# Designing a minibinder for a Cro/Cl family regulator

The target is a Cro/Cl family transcriptional regulator from Bacillota.

Target sequence: MKFYSRLKYLRLEARLSQADVAKVLSCSQVGYSMYELGKRKISVEKLILLSKMYHTSMDYMVGLTDEREPRSGRYRRA

Starting binder: MLSEEEKGARAYLLSSIDFELPGYDREKVEKKVKRIAKKYFGKLGKEKKEKFTVSLVQKYADKIKEAKEEVLKEL

Modelled complex:
Amino acid sequence: MKFYSRLKYLRLEARLSQADVAKVLSCSQVGYSMYELGKRKISVEKLILLSKMYHTSMDYMVGLTDEREPRSGRYRRA
Amino acid sequence: MLSEEEKGARAYLLSSIDFELPGYDREKVEKKVKRIAKKYFGKLGKEKKEKFTVSLVQKYADKIKEAKEEVLKEL
């Protein structure tokens, strides 16, 4: 899944408008729409805000993994 | 002086690790992330002063994955 589609997917899954997300990112609704269209590159700082809001990993959002579950559930420590 | 690339790599790795190991010793993880980010990305800031965006994360995806695994190793 491409990064731009993943942003839209997560927003729709959370049932949020573009304006709702723009408020979280402290940007305009039009500015946020440009991130979803791939017309503007999103900073790591804004991406961190989204990862916290959606409760998902940075890696999932940028397309480095398709795994939604944290490794702690699969990675035991003594 | 810390380059924008190294700053961005630290922030990315910390957030990525924090998702994997919530409630882990934050000071220990931050210290290791700083060392590893310098190792993998410390020289990038001397080339071009590029803001660390999602495009740079994707460009350096293999480095990001290696750095994350190294931070997670023996935590």

None of these binders has been made or tested; structures and binding effects alike are computed predictions.

## Serine 15 to tyrosine, glutamate 20 to aspartate

The binder changes through serine 15 to tyrosine and glutamate 20 to aspartate, and its predicted affinity holds steady. Tyr15 keeps serine's contacts with target Ile48 and Met58 and adds Ser51 and Lys52. The shorter Asp20 loses hydrogen bonds to target Arg71 and Ser72 while staying near the like-charged Asp59. Gain and loss may cancel. The starting design remains the baseline, which changes only when a mutant improves on it.

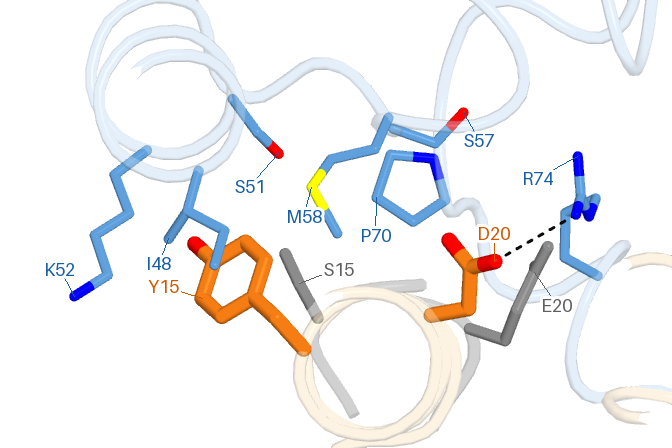
Serine 15 to tyrosine and glutamate 20 to aspartate (old side chains gray, new orange), with target Ile48, Lys52, Met58 and Pro70 in blue. In every panel, a dashed line is a polar contact in that particular model; a bond that most other predictions lack is treated as absent in the text.

## Glutamate 20 to arginine, lysine 68 to arginine, glutamate 69 to aspartate

The verdict on arginines at 20 and 68 with aspartate at 69 is reduced predicted binding. Arg68 preserves the salt bridge to target Asp59, but Asp69 loses the one to target Arg71, which Arg20 only grazes. Losing both acidic partners of that arginine plausibly explains the decline.

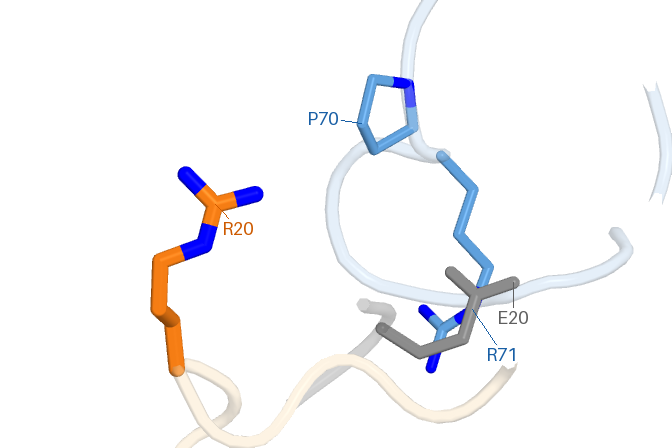
Glutamate 20 to arginine beside target Pro70 and Arg71, with the old binder overlaid on the new pose.

## Phenylalanine 52 to methionine, serine 55 to glutamate

The mutant with methionine at 52 and glutamate at 55 is expected to gain affinity. Loop residue Met52 retains phenylalanine's packing and backbone hydrogen bond with target Val44. In helix 3, Glu55 still rests against target Lys41 but hydrogen-bonds to Tyr4 instead. Either replacement could be responsible, and both enter the baseline.

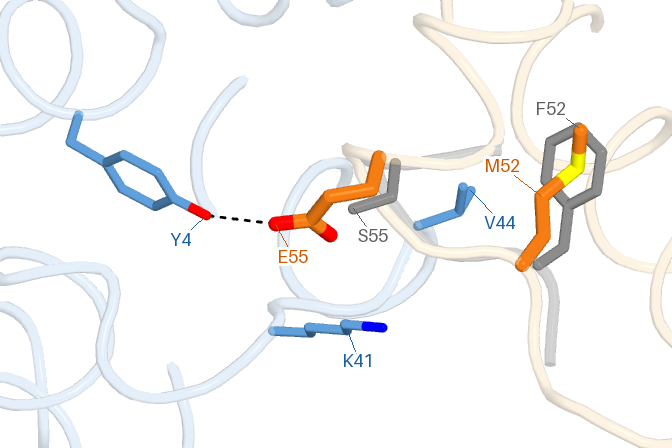
Phenylalanine 52 to methionine and serine 55 to glutamate, with target Tyr4, Lys41 and Val44.

## Isoleucine 17 to leucine, aspartate 18 to glycine

With isoleucine 17 to leucine and aspartate 18 to glycine, modelled affinity stays about level. Neither helix 1 position touches the target consistently, before or after, which fits their tolerance of change.

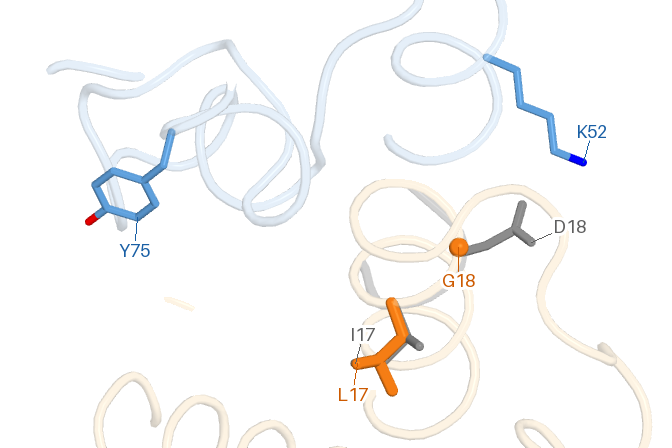
Isoleucine 17 to leucine and aspartate 18 to glycine, with target Lys52 and Tyr75.

## Leucine 14 to tyrosine, serine 15 to valine, aspartate 18 to glycine

For tyrosine at 14, valine at 15 and glycine at 18, the prediction is much weaker binding. Positions 14 and 18 make no lasting contact, and Val15 keeps serine's partners. Yet binder Ser16 and Glu20 lose hydrogen bonds to target Asp59 and Arg71, respectively. Glycine and valine both form helices poorly, so the combination may disturb helix 1.

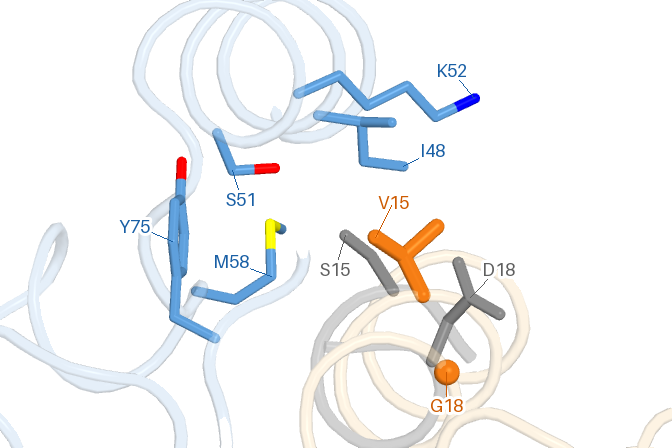
Serine 15 to valine and aspartate 18 to glycine, with target Ile48, Met58 and Tyr75.

## Proline 22 to methionine, valine 54 to glutamate, alanine 61 to serine

The mutant carrying Met22, Glu54 and Ser61 is predicted to lose much of its affinity, and it cannot be placed reliably on the target. Baseline Val54 nestles among target Phe3, Ile42, Leu47 and Val62, where burying a charge should be costly. However, binder Pro22 and Ala61 touch target Tyr75 and Leu64, so their replacement may also matter.

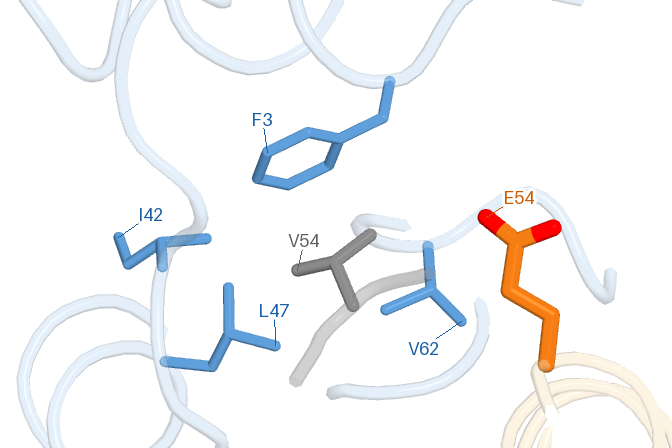
Valine 54 to glutamate, overlaid on the earlier pose among target Phe3, Ile42, Leu47 and Val62.

## Glutamate 20 to lysine, valine 57 to leucine

Here the binder takes glutamate 20 to lysine and valine 57 to leucine, and computed affinity falls steeply. No dependable complex emerges. Lysine might suit target Asp59, but it replaces a partner of the positive Arg71. Leucine may also crowd target Val62, against which the smaller valine sits.

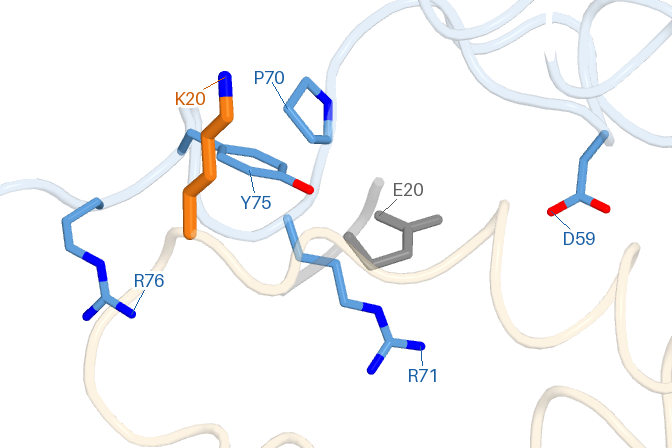
Glutamate 20 to lysine, superimposed on the earlier pose near target Asp59, Arg71 and Arg76.

## Proline 22 to methionine, threonine 53 to aspartate, valine 54 to aspartate

The verdict on methionine at 22 with aspartates at 53 and 54 is greatly reduced predicted binding. The bound arrangement becomes uncertain. Baseline Thr53 lies against target Lys41 and Ile42, next to the hydrophobic patch holding binder Val54. An acid in that patch is again a likely culprit, although both such mutants also carry Met22.

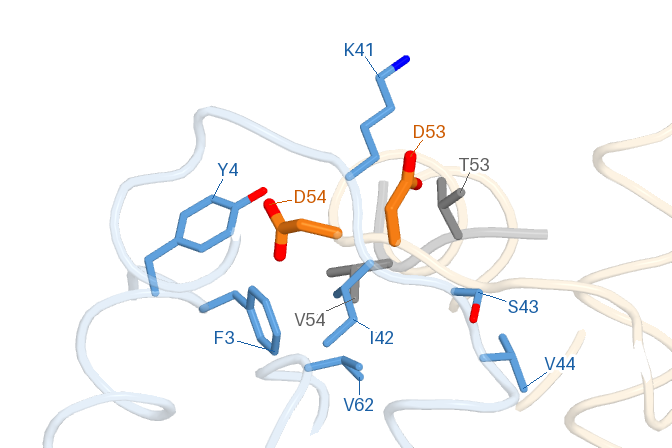
Threonine 53 and valine 54 to aspartate, laid onto the earlier pose by target Phe3, Lys41 and Ile42.

## Glutamate 55 to tyrosine, lysine 65 to serine

The mutant with tyrosine at 55 and serine at 65 is expected to bind far more weakly. Tyr55 still meets target Lys41 but drops the hydrogen bond to Tyr4, and the short Ser65 no longer reaches target Leu64. The binder shifts, and its Glu20 loses bonds to target Arg71 and Ser72. Lysine's long hydrocarbon stem may help seat helix 3.

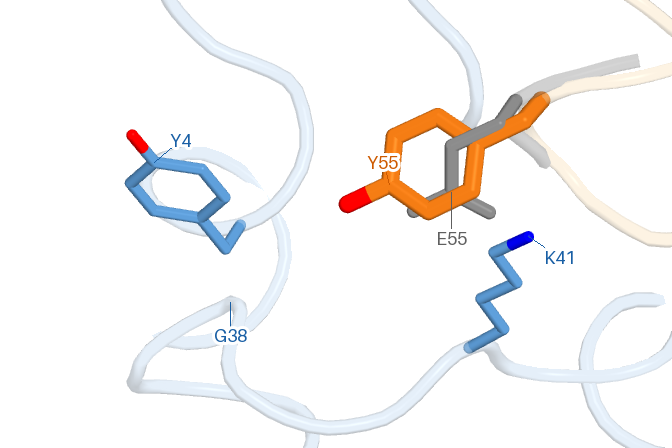
Glutamate 55 to tyrosine, with target Tyr4, Gly38 and Lys41.

## Tyrosine 12 to lysine, phenylalanine 19 to arginine

Helix 1 changes through tyrosine 12 to lysine and phenylalanine 19 to arginine, and predicted affinity plunges, leaving no trustworthy placement. Baseline Tyr12 covers target Val44, Met58 and Val62 and hydrogen-bonds to Asp59. Binder Phe19 lies across target Thr56, Ser57, Glu69 and Pro70. Flexible, charged chains probably cannot reproduce the rings' broad packing.

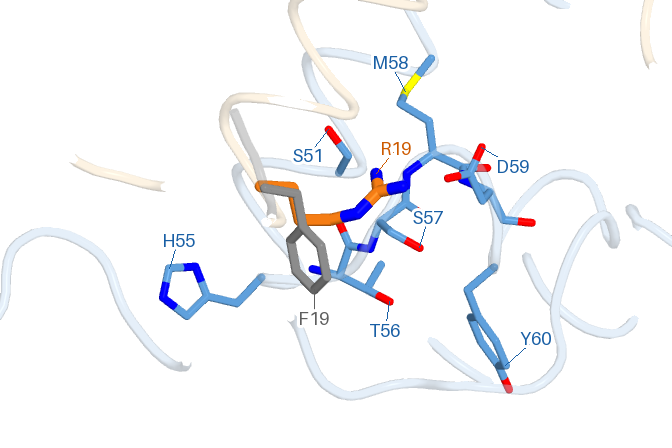
Phenylalanine 19 to arginine, overlaid on the earlier pose near target His55, Thr56 and Ser57.

## Leucine 21 to isoleucine, glutamate 69 to leucine

The computed result of leucine 21 to isoleucine and glutamate 69 to leucine is much poorer binding. Position 21 gives up only a faint contact with target Ser72. Leu69, however, cannot form the salt bridge to target Arg71, and binder Glu20 also lets go of that arginine, suggesting that it helps secure this baseline.

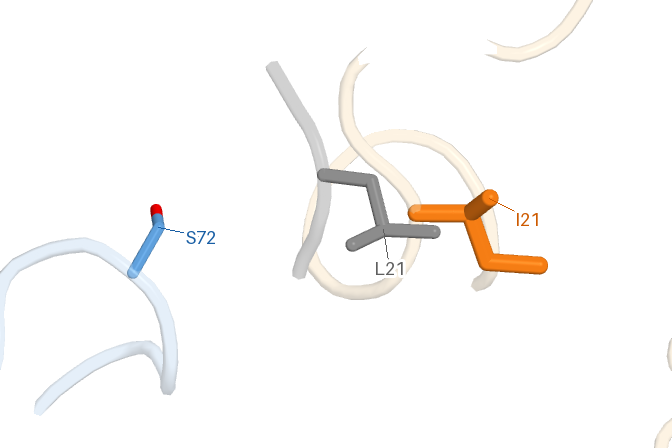
Leucine 21 to isoleucine, with target Ser72.

## Isoleucine 17 to leucine, glycine 23 to lysine, glutamine 58 to valine

The mutant carrying Leu17, Lys23 and Val58 is predicted to gain affinity. Position 58 trades a hydrogen bond to the backbone of target Val62 for nonpolar contact with Met1, perhaps extending the hydrophobic interface. Positions 17 and 23 remain without stable contacts, though indirect effects are possible. All three join the baseline.

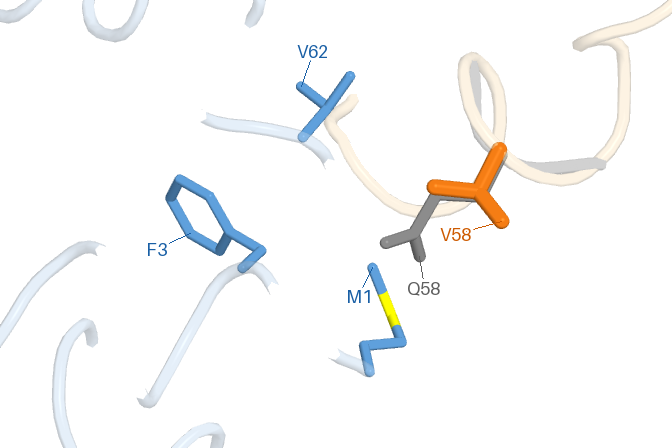
Glutamine 58 to valine, with target Met1, Phe3 and Val62.

## Glycine 8 to alanine, glutamate 20 to tyrosine, threonine 53 to isoleucine

With alanine at 8, tyrosine at 20 and isoleucine at 53, modelled affinity drops sharply and the binder's position is unresolved. Baseline Gly8 skims target Val44, perhaps leaving little room for a methyl group. Tyr20 removes an acid beside target Arg71, and Ile53 a hydroxyl beside target Lys41. Any of these could contribute.

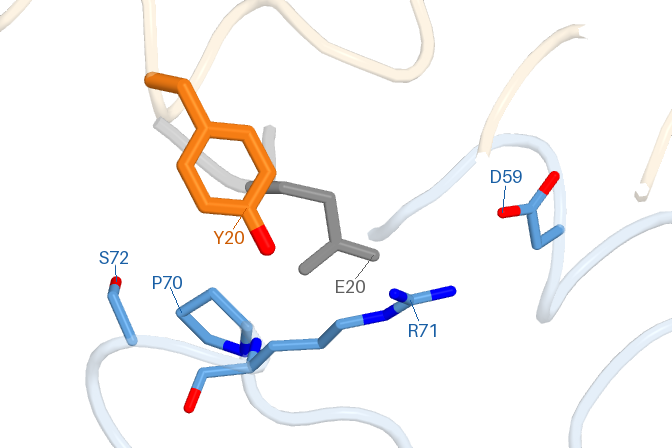
Glutamate 20 to tyrosine, superimposed on the earlier pose near target Asp59, Arg71 and Ser72.

## Valine 54 to alanine, glutamate 69 to proline

The verdict on valine 54 to alanine and glutamate 69 to proline is far weaker predicted binding, without a reliable bound structure. Alanine probably underfills the target's hydrophobic patch. Proline cannot keep the salt bridge to target Arg71 and may kink helix 3.

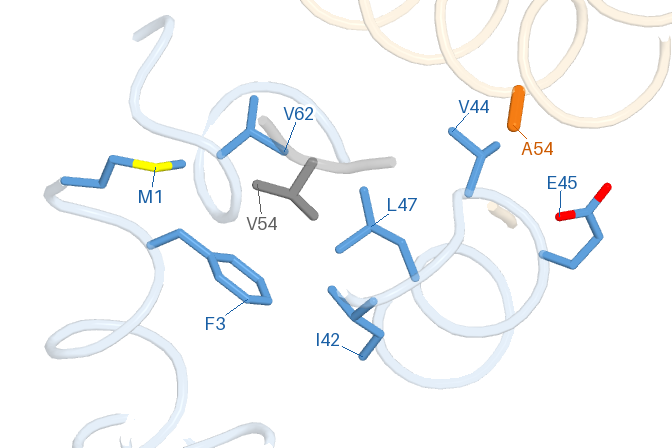
Valine 54 to alanine, laid onto the earlier pose among target Phe3, Ile42, Leu47 and Val62.

## Serine 15 to valine, leucine 56 to aspartate

The mutant with valine at 15 and aspartate at 56 is expected to bind more tightly, and becomes the baseline. Val15 meets the same target residues as serine, Ile48 and Met58, while position 56 stays off the interface. Binder Lys68 no longer sits near the like-charged target Arg71. The contacts do not clearly explain the gain, and Val15 fares badly in its earlier combination.

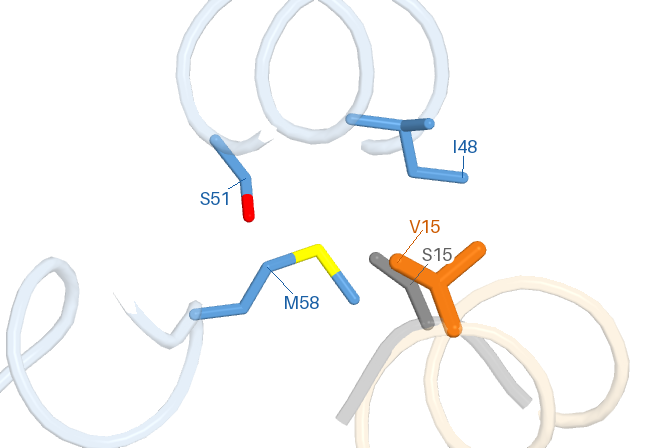
Serine 15 to valine, with target Ile48, Ser51 and Met58.

## Valine 15 to serine, glutamate 55 to serine

Valine 15 and glutamate 55 both return to serine, and predicted affinity holds steady. Ser15 keeps valine's partners, while Ser55 loses contact with target Lys41 and only brushes Met1 and Tyr4. Neither Val15 nor Glu55 seems essential, hinting that their companions, Asp56 and Met52, contribute to the earlier gains.

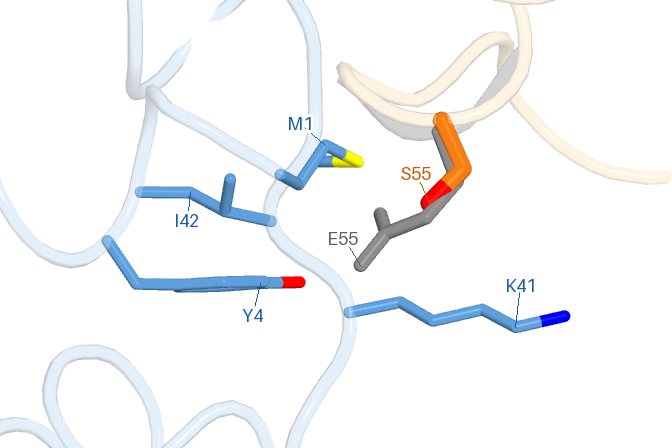
Glutamate 55 to serine, with target Met1, Tyr4 and Lys41.

## Tyrosine 12 to glutamine, tyrosine 24 to tryptophan, glutamate 55 to glycine

For glutamine at 12, tryptophan at 24 and glycine at 55, the prediction is severely reduced binding, with no well-defined complex. Glutamine can hydrogen-bond but lacks the ring that covers target Leu47 and Met58. That loss is a plausible cause, although Gly55 could loosen helix 3 and Trp24 could disturb its loop.

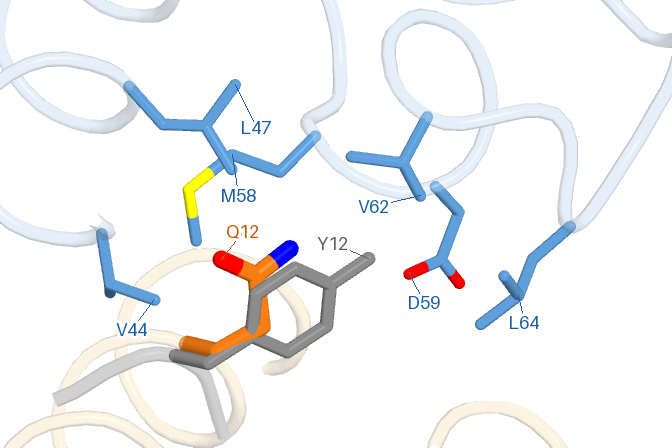
Tyrosine 12 to glutamine, overlaid on the earlier pose near target Leu47, Met58 and Asp59.

## Phenylalanine 19 to leucine, lysine 68 to arginine

The mutant with leucine at 19 and arginine at 68 is predicted to lose much of its affinity. Phenylalanine presses against target His55, Thr56 and Ser57, whereas leucine only skims that surface. Binder Lys65 also leaves target Leu64. Since Arg68 keeps the salt bridge to target Asp59, the missing ring is the likelier cause.

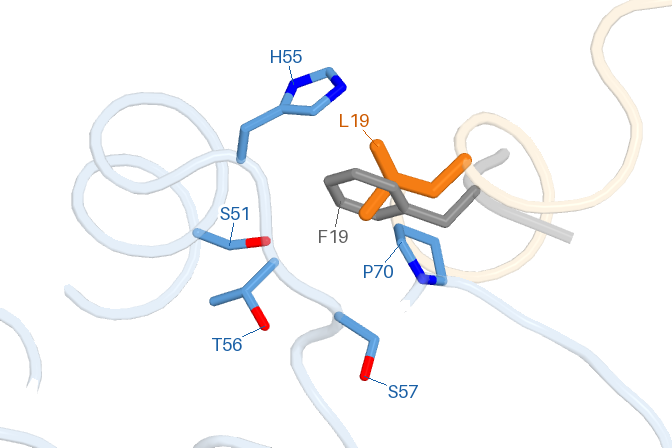
Phenylalanine 19 to leucine, with target His55, Thr56 and Ser57.

## Leucine 21 to tyrosine, glutamate 55 to lysine

With leucine 21 to tyrosine and glutamate 55 to lysine, computed affinity is about unchanged. Position 21 has no lasting contact either way. Lys55 abandons target Met1, Tyr4 and Lys41, but a new salt bridge from binder Lys51 to target Glu45 may compensate. The baseline stands.

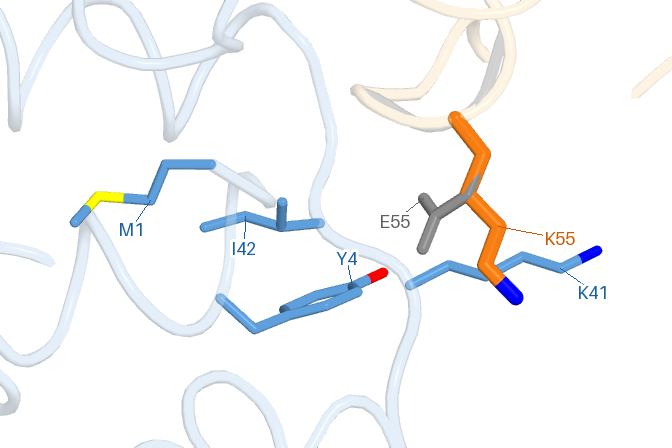
Glutamate 55 to lysine, with target Met1, Tyr4 and Lys41.

## What the target wants from a binder

The best design carries Val15, Leu17, Lys23, Met52, Glu55, Asp56 and Val58. It is predicted to bind far better than the start, through a confidently modelled interface.

Final binder: MLSEEEKGARAYLLVSLDFELPKYDREKVEKKVKRIAKKYFGKLGKEKKEKMTVEDVVKYADKIKEAKEEVLKEL

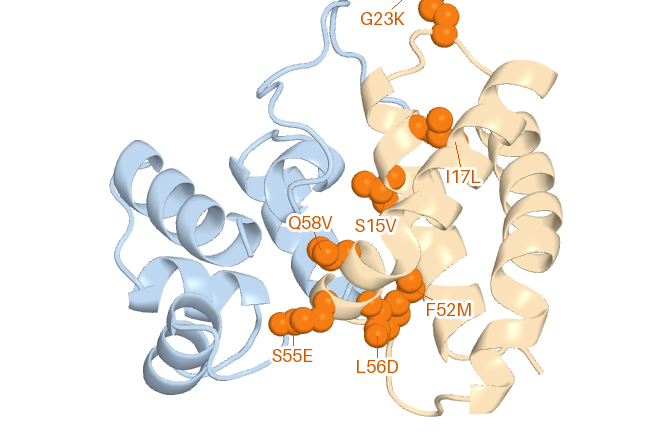
The final complex, with the target pale blue, the binder pale orange and side chains that differ from the start as orange spheres.

In binder helix 1, the predictions favor aromatic anchors: Tyr12, which covers target Leu47 and Met58 and hydrogen-bonds to Asp59, and Phe19 against target His55 to Ser57. Binder Ser16 and Lys68 give that aspartate further polar partners.

They also favor a compact hydrophobic side chain at binder position 54, with backbone hydrogen bonds from Met52 and Val54 to target Val44 and Ile42. Binder Val58 adds nonpolar contact with target Met1, as Ala61 and Lys65 do with target Leu64. Binder positions 15 and 55 are more permissive, depending on accompanying replacements.

The predictions disfavor combinations that remove either aromatic anchor, charge or shrink Val54, or shorten Lys65. Removing the acids at binder positions 20 and 69 also accompanies large losses, although neither steadily engages target Arg71 in the final model. Every mutant combines replacements, so these preferences for single positions remain inferences.